Mutations in a minibinder designed against a TetR/AcrR family regulator

The binder covers a largely helical surface on a TetR/AcrR family transcriptional regulator C-terminal domain-containing protein from Roseobacteraceae, where exposed hydrophobic side chains lie among mostly acidic neighbours. All structures and binding outcomes here are computer predictions, and none is measured.

Target sequence: MIERNCVMAPVPYDADRDLKAQLVDALEQSVIVITDKETLGLNRMVNAELLRDLDRAQAFYAELTTHNYPITQLIAGAMEAGTMRKADPSYAASQLLGLVKTFFFWPVYLLGERQDTSGIMEDCVNMFLSHYAADKEAAQ

Starting binder, 80 residues: SMDKEFILLLIRLVVDYIDKYGDTPEAKALVAEGKKFLDSGGKGKSDKEAFKFLIKLIEAWIAIKKKEHAKKRFKRRRNN

Folding the sequences together gives this model.
Amino acid sequence: MIERNCVMAPVPYDADRDLKAQLVDALEQSVIVITDKETLGLNRMVNAELLRDLDRAQAFYAELTTHNYPITQLIAGAMEAGTMRKADPSYAASQLLGLVKTFFFWPVYLLGERQDTSGIMEDCVNMFLSHYAADKEAAQ
Amino acid sequence: SMDKEFILLLIRLVVDYIDKYGDTPEAKALVAEGKKFLDSGGKGKSDKEAFKFLIKLIEAWIAIKKKEHAKKRFKRRRNN
């Protein structure tokens, strides 16, 4: 039963779709999952135990190993297709997720504060793509 | 590294949490499976096998919640 309920399916890059739309869709789905109220409570409970002993916390997260987040695979596909400039996909995904978590995760996780986030996901993706979108200099 | 005793503590915490907040047949099945693992004390399981079981419990919970959110969005679309 547990093996059949895999949480994270890959999200491949679709060259026929707008890149911004794909990033927004994938991030919004991730936010829904990670900010579920009962899931946040479970996360807080587990992390409270882990933070009592940083060696255990490090072991726990090392054993989780960085699963390819759906967004990492999407970014890698876009870089491979030339729609994004080539870089380390995991590093780029970390930058984007850090930006998104500032507005969509940390306030609710740490403080229980849910606020109107209209337009914020698009702003995050716009900021990210201002750095990573393929540009005319690469095309020279 | 995490030893089996700490992993079993985390499994207990996760099982108790799911038991308290899970109200679907899938959540109840998870609790039963977790209690069975705990009742054995993880006998015959390595630290790595116990950790994999813990992760599978957490992932199964997240999948249950993901399914619940998908149902809520479908209902809202129908009612609009």

The binder's first helix lies along the target's Glu38, Leu42, Met45 and Glu49. Its third helix runs from the target's Phe60 and Leu64 to Ile32, Val33 and Asp36. Each step mutates the incumbent, meaning the best design so far, and is compared with it. Mutations always refer to the binder.

1. For L9Y+A63P, predicted binding is essentially unchanged relative to the incumbent. In the first helix, Leu9 only grazes the target's Glu49, whereas tyrosine lies against it and forms a hydrogen bond. In the third, proline reaches the target's Val7, which Ala63 does not. The added contacts bring no net gain, and neither mutation is kept.

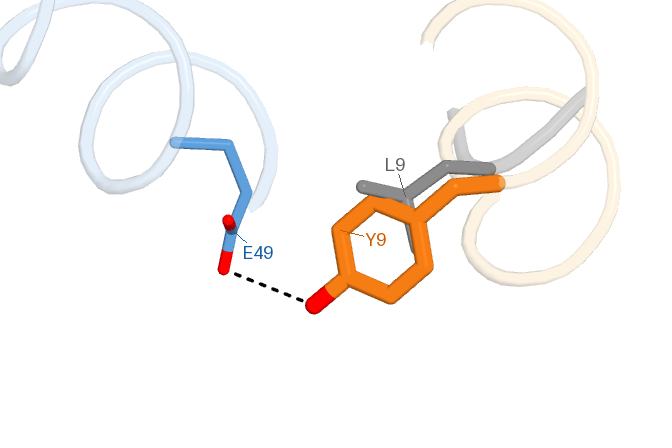
L9Y beside the target's Glu49, with the old side chain in gray, the new one in orange and target residues in blue. Throughout, dashed lines are the polar contacts of just the one model drawn; some don't hold up in repeat predictions, and the text doesn't count them.

2. Predicted affinity for the target decreases following A63P+H69Y. His69, in the third helix, rests on the target's Ile32 and hydrogen-bonds to Asp36; tyrosine retains only Ile32. Pro63 finds no lasting partner this time. The lost hydrogen bond may contribute, as may proline's poor fit in a helix, but the effects cannot be separated. The incumbent stands.

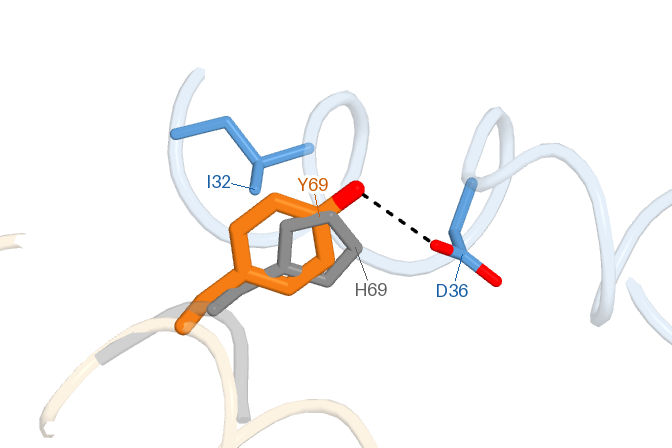
H69Y with the target's Ile32 and Asp36.

3. As far as predicted binding goes, I62M+K66A is neutral. Ile62 in the third helix only brushes the target, while the longer, flexible methionine reaches its Cys6, Val33, Ile34 and Thr39. Shortening Lys66 to alanine exchanges the target's Val33 for Met8. Gains and losses may cancel, and the pair is set aside.

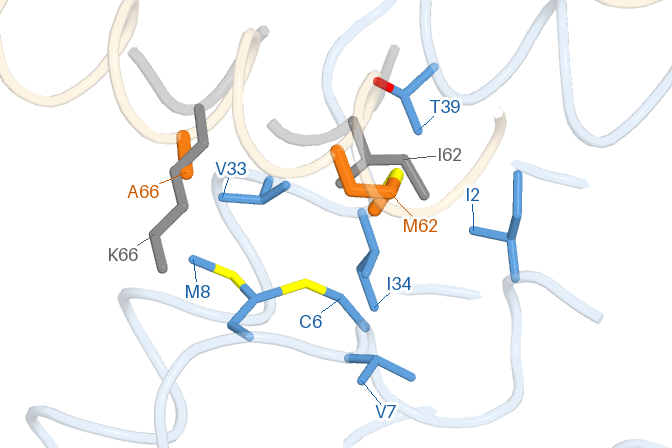
I62M+K66A among target residues including Cys6, Met8, Val33, Ile34 and Thr39.

4. Against the target, V14Y+W61Y is predicted to make a far worse binder. Both positions, on the first and third helices respectively, touch the target's Leu42 before and after. Tyr61 hydrogen-bonds to the target's Thr39 but gives up the tryptophan's contact with Glu38. The whole binder shifts: its Leu10 and Leu13 leave the target's Glu49, and its Tyr17 loses a hydrogen bond to the Glu38 backbone. A bulky ring in place of the compact Val14 could be prying the first helix away. Both mutations are dropped.

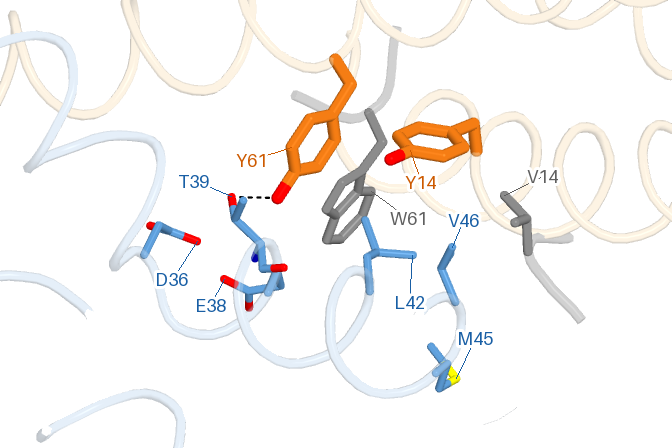
V14Y+W61Y near the target's Glu38, Thr39, Leu42 and Met45.

5. I62L+R73F is worth a look because it leaves predicted binding about where it was. Leu62 settles against the target's Val7 and Thr39, where isoleucine makes little contact. Farther along the third helix, phenylalanine cannot reproduce the hydrogen bond from Arg73 to the target's Gln29 and finds no other partner. That bond seems dispensable, unless the leucine compensates. The incumbent is retained.

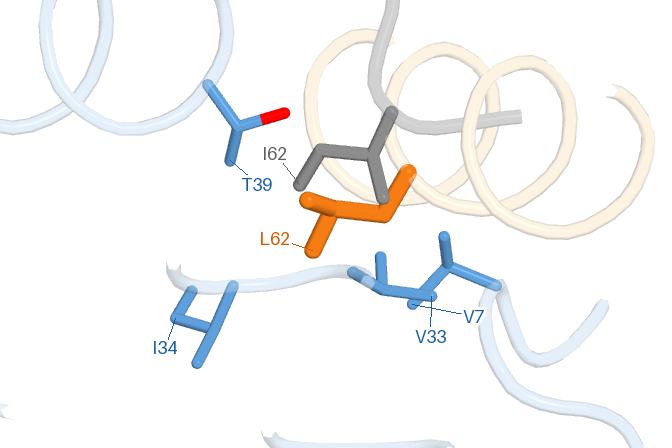
I62L with the target's Val7, Val33, Ile34 and Thr39.

6. With A60V+A63S, the computed binding call is about the same as for the incumbent. Neither third-helix position holds a persistent contact with the target before or after, which probably explains why these modest changes in size and polarity pass unnoticed. Neither is carried forward.

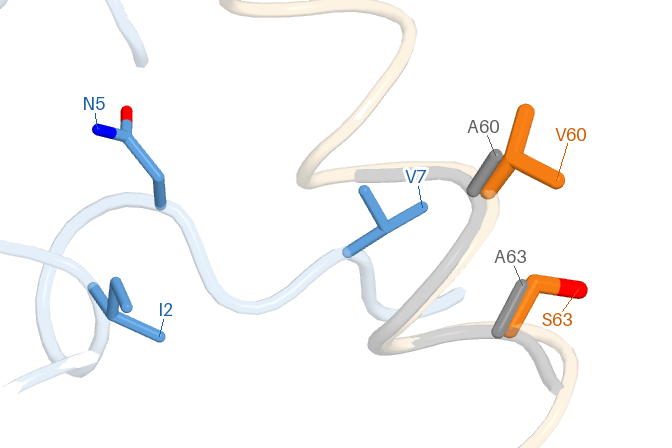
A60V+A63S near the target's Ile2, Asn5 and Val7.

7. Following F51Y+K56V, predicted affinity is maintained. Tyr51 preserves the phenylalanine's contacts with the target's Phe60 and Glu63 and adds Ala59. Val56, also in the third helix, meets the target's Ile2 and Arg4, whereas lysine has no regular partner. The broader contact yields no clear advantage, so the incumbent stays.

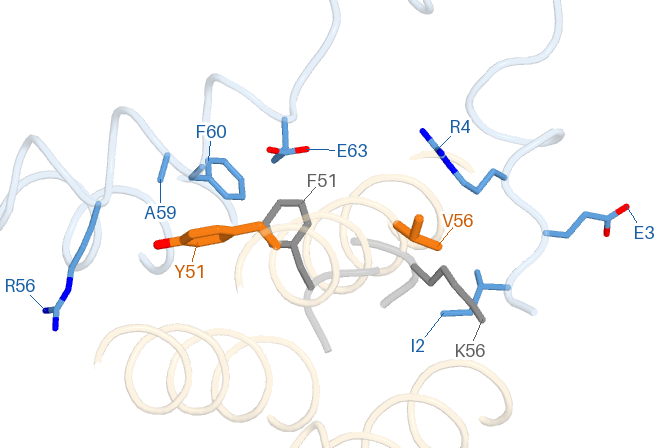
F51Y+K56V with target residues including Ile2, Arg4, Ala59, Phe60 and Glu63.

8. For binding the target, K4M+F51L is predicted to be beneficial. Position 4, in the first helix, stays clear of the target as either residue. Leu51 touches the target's Phe60 and Glu63, as phenylalanine does. Around it, the binder's Leu54 and Ile58 close onto Phe60 as Leu10 leaves it, and Lys52 meets the target's Glu63. The smaller leucine may let the third helix seat more snugly, although similar Phe60 contacts appear in step 1 without benefit and Met4 could act indirectly. This design becomes the incumbent.

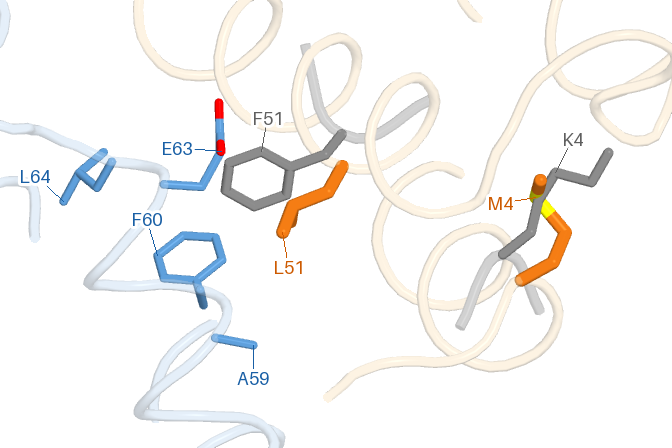
K4M+F51L, shown with the target's Ala59, Phe60, Glu63 and Leu64.

9. K56Y+E59L makes for a better binder in the prediction. Lys56 has no lasting contact, but tyrosine lies against the target's Arg4 and Val7. Glu59 touches only Val7, whereas leucine also reaches the target's Met8 and His67. The binder's Lys52 now forms a salt bridge with the target's Glu63. Replacing two charges with an aromatic ring and a hydrophobic side chain plausibly suits the nonpolar Val7 and Met8 loop, though the credit belongs to the pair. Both join Met4 and Leu51 in the new incumbent.

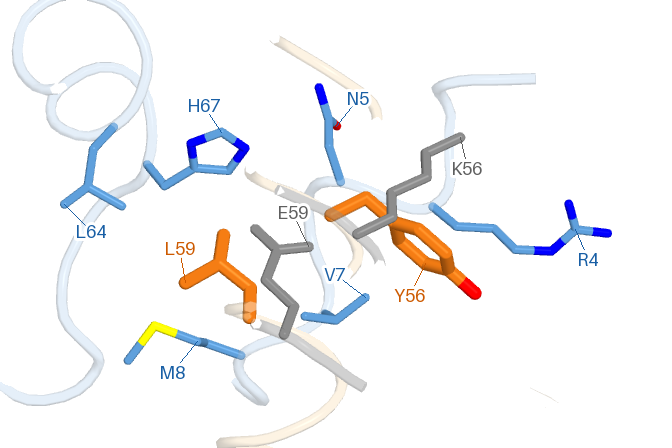
K56Y+E59L with target residues including Arg4, Val7, Met8 and His67.

10. H69Y+F74N merits attention because it hardly moves predicted binding. Tyr69 again forfeits the hydrogen bond to the target's Asp36, and now rests on Gln29 and Ile32 instead of Ile32 and Val33. Position 74 remains off the interface. The same hydrogen bond is lost in step 2, so its loss alone does not account for that decline. The incumbent is kept.

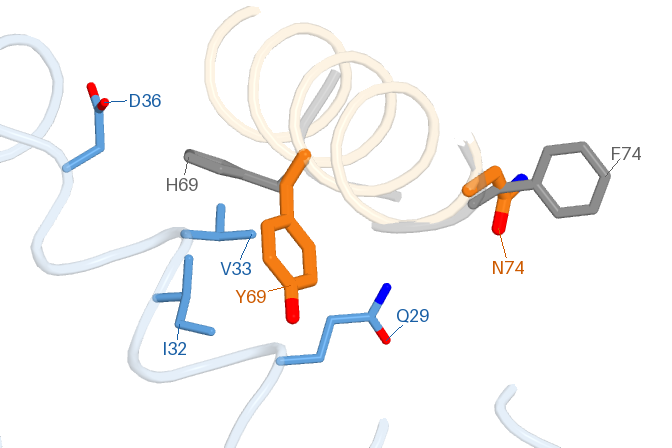
H69Y+F74N, shown with the target's Gln29, Ile32, Val33 and Asp36.

11. For E5K+K48Q, modelled binding is roughly unchanged relative to the incumbent. The charge reversal at position 5 in the first helix involves no stable target contact. Gln48 in the third helix hydrogen-bonds to the target's Glu63, which lysine only skims. Such a peripheral bond probably competes with water and adds little. Neither mutation is adopted.

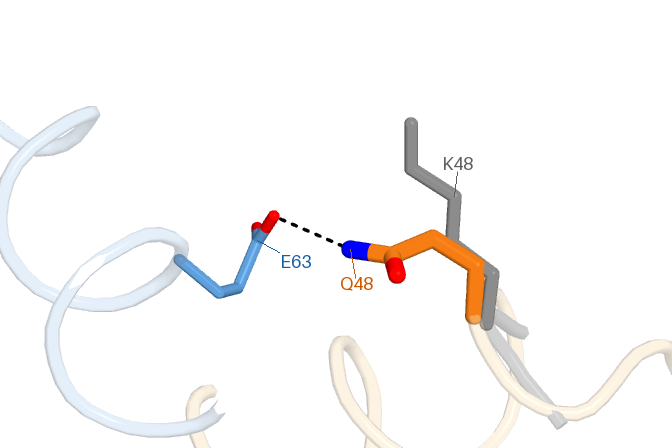
K48Q beside the target's Glu63.

12. Relative to the incumbent, predicted affinity after L10E+L54N decreases sharply. Leu10 lies against the target's Glu49, and glutamate there brings two negative charges together. Asn54 nearly loses the contact that leucine makes with the target's Phe60. The binder's Met2 also leaves Phe60, and its Lys52 salt bridge breaks. Charge repulsion and lost hydrophobic cover are both likely causes, and a new salt bridge from the binder's Asp3 to the target's Arg56 does not offset the loss. The pair is discarded.

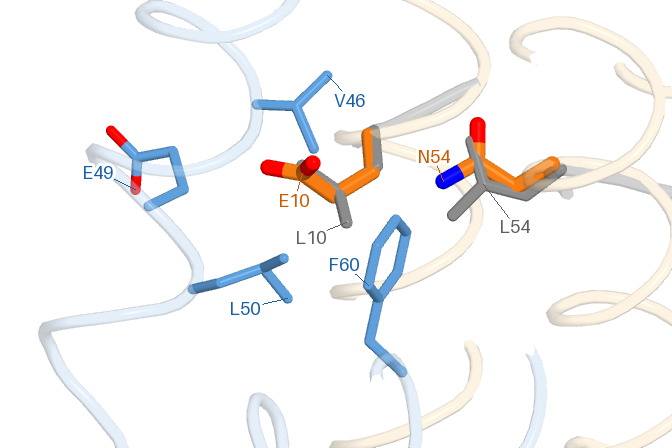
L10E+L54N with the target's Val46, Glu49, Leu50 and Phe60.

13. In terms of predicted binding, F6L+F53I is detrimental. Phe6 in the first helix spans the target's Glu49 and Arg56, while leucine reaches only Arg56; the binder's Leu13 also loses Glu49. In the third helix, Ile53 gives up a faint contact with the target's Ile2. The first helix may sit less well, or losing Phe53 may alter the binder's own packing. The incumbent remains.

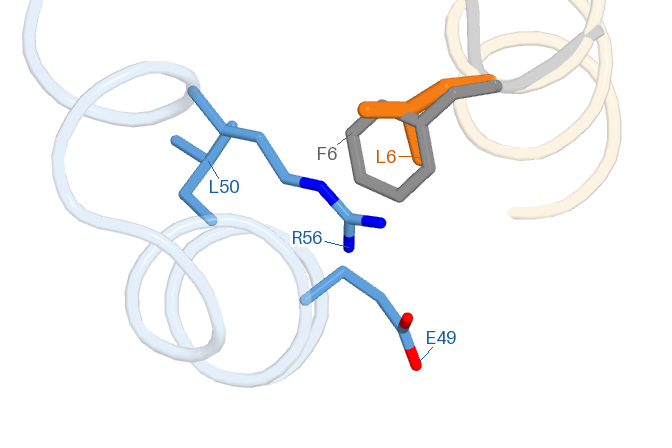
F6L with the target's Glu49, Leu50 and Arg56.

14. Against the target, I58L+W61Y is expected to give a binder of about equal strength. Leu58 keeps the isoleucine's contact with the target's Phe60 and trades Val46 for Leu42. Tyr61 stays on Leu42 and hydrogen-bonds to the target's Glu38 in place of Thr39. Both changes preserve the side chain's general character, and neither is kept. Tolerance of Tyr61 here points toward V14Y as the main problem in step 4, although the accompanying mutations differ.

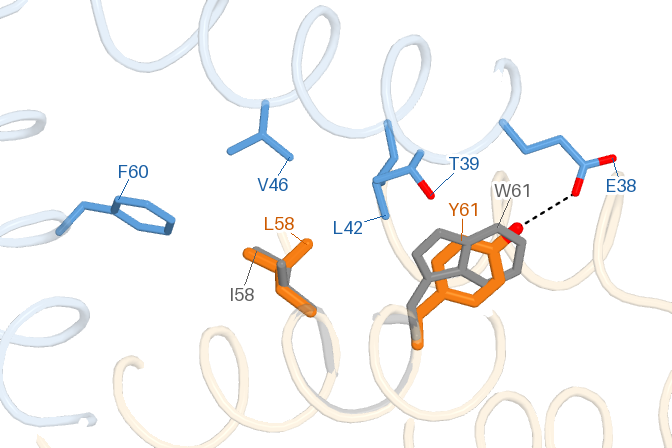
I58L+W61Y with the target's Glu38, Thr39, Leu42, Val46 and Phe60.

15. F6E+I62M is of interest because it has little effect on predicted binding. Glu6 replaces the ring's contacts with a salt bridge to the target's Arg56, at the price of approaching its like-charged Asp53. Met62 lies against the target's Met8 and Val33, improving on isoleucine's marginal contact. These gains may make up for the missing ring, so step 13 does not establish that position 6 must be aromatic. The incumbent is unchanged.

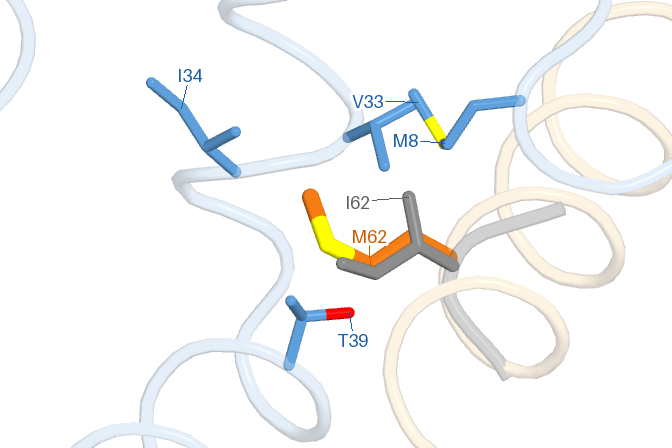
I62M with the target's Met8, Val33, Ile34 and Thr39.

16. With Y17R+A60E, predicted binding is weakened relative to the incumbent. Tyr17 in the first helix covers the target's Glu38, Gly41, Leu42 and Met45 and hydrogen-bonds to the backbone of Glu38 and Leu42. Arginine loses those bonds and, despite its complementary charge, the Glu38 contact. The binder's Val14 also comes off Leu42. Glu60, like alanine, scarcely reaches the target, making loss of the tyrosine the likelier cause. Both mutations are rejected.

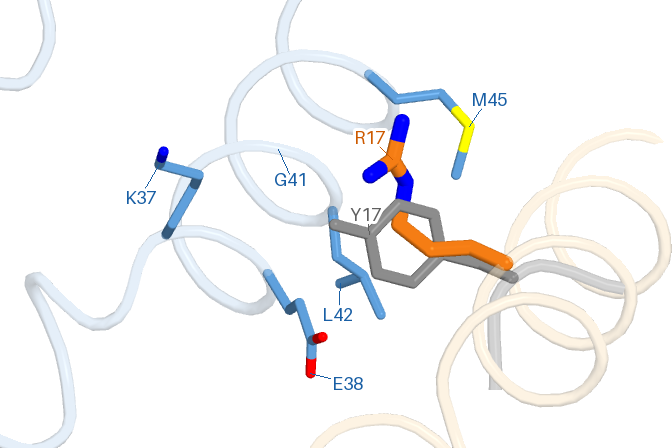
Y17R with the target's Lys37, Glu38, Gly41, Leu42 and Met45.

17. Following L13V+I55S, computed affinity falls steeply. Val13 in the first helix retains the target's Met45 but no longer reaches Glu49. In the third helix, Ile55 presses against the target's Phe60, Glu63 and Leu64, all of which the small, polar serine merely grazes. Shortening both side chains probably leaves gaps under both helices, though their shares are unresolved. The incumbent is retained.

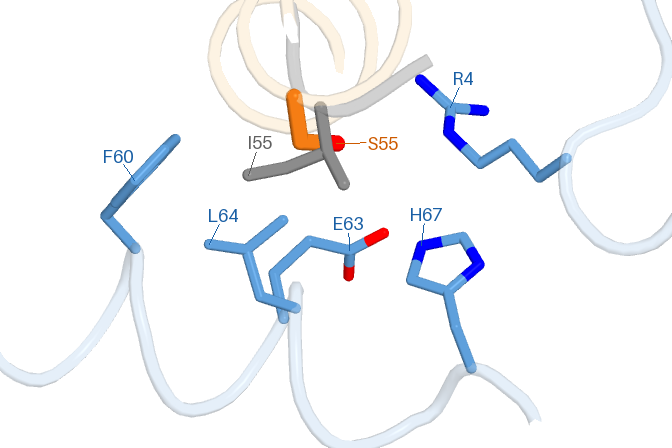
I55S with target residues including Phe60, Glu63 and Leu64.

The best design overall is the one from step 9, carrying K4M+F51L+K56Y+E59L. It is predicted to bind better than the starting design, and its interface is modelled with confidence.

Final binder: SMDMEFILLLIRLVVDYIDKYGDTPEAKALVAEGKKFLDSGGKGKSDKEALKFLIYLILAWIAIKKKEHAKKRFKRRRNN

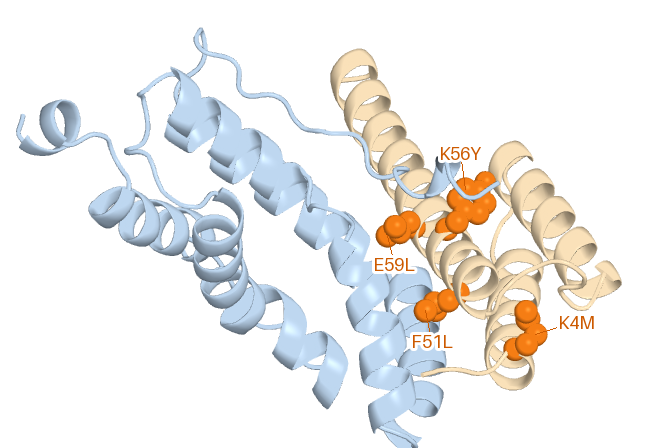
The final complex, with the target in pale blue, the binder in pale orange and the side chains that differ from the start as orange spheres.

The predictions favor hydrophobic cover of the target's Phe60 and Leu64 by the binder's Leu51, Leu54, Ile55 and Ile58, with Lys52 pairing with the target's Glu63. They also favor tyrosine at binder position 56 together with leucine at 59, over the target's Arg4, Val7 and Met8. Along the target's Leu42, Met45 and Glu49, the preferred binder has leucines at 10 and 13, a compact valine at 14, a hydrogen-bonding tyrosine at 17 and an aromatic hydrogen-bond donor at 61. The binder's Lys65 retains salt bridges to the target's Asp36 and Glu38, but is untested.

Because mutations come in pairs, single-position preferences remain inferences. The predictions argue against bulk at binder position 14, negative charge at 10, arginine at 17, a shorter side chain at 13, and small polar residues at 54 or 55. Leucine at 6 with isoleucine at 53, and proline at 63 with tyrosine at 69, are also disfavored. Extra contacts from positions 9, 48 and 62 bring no predicted gain in the combinations tried.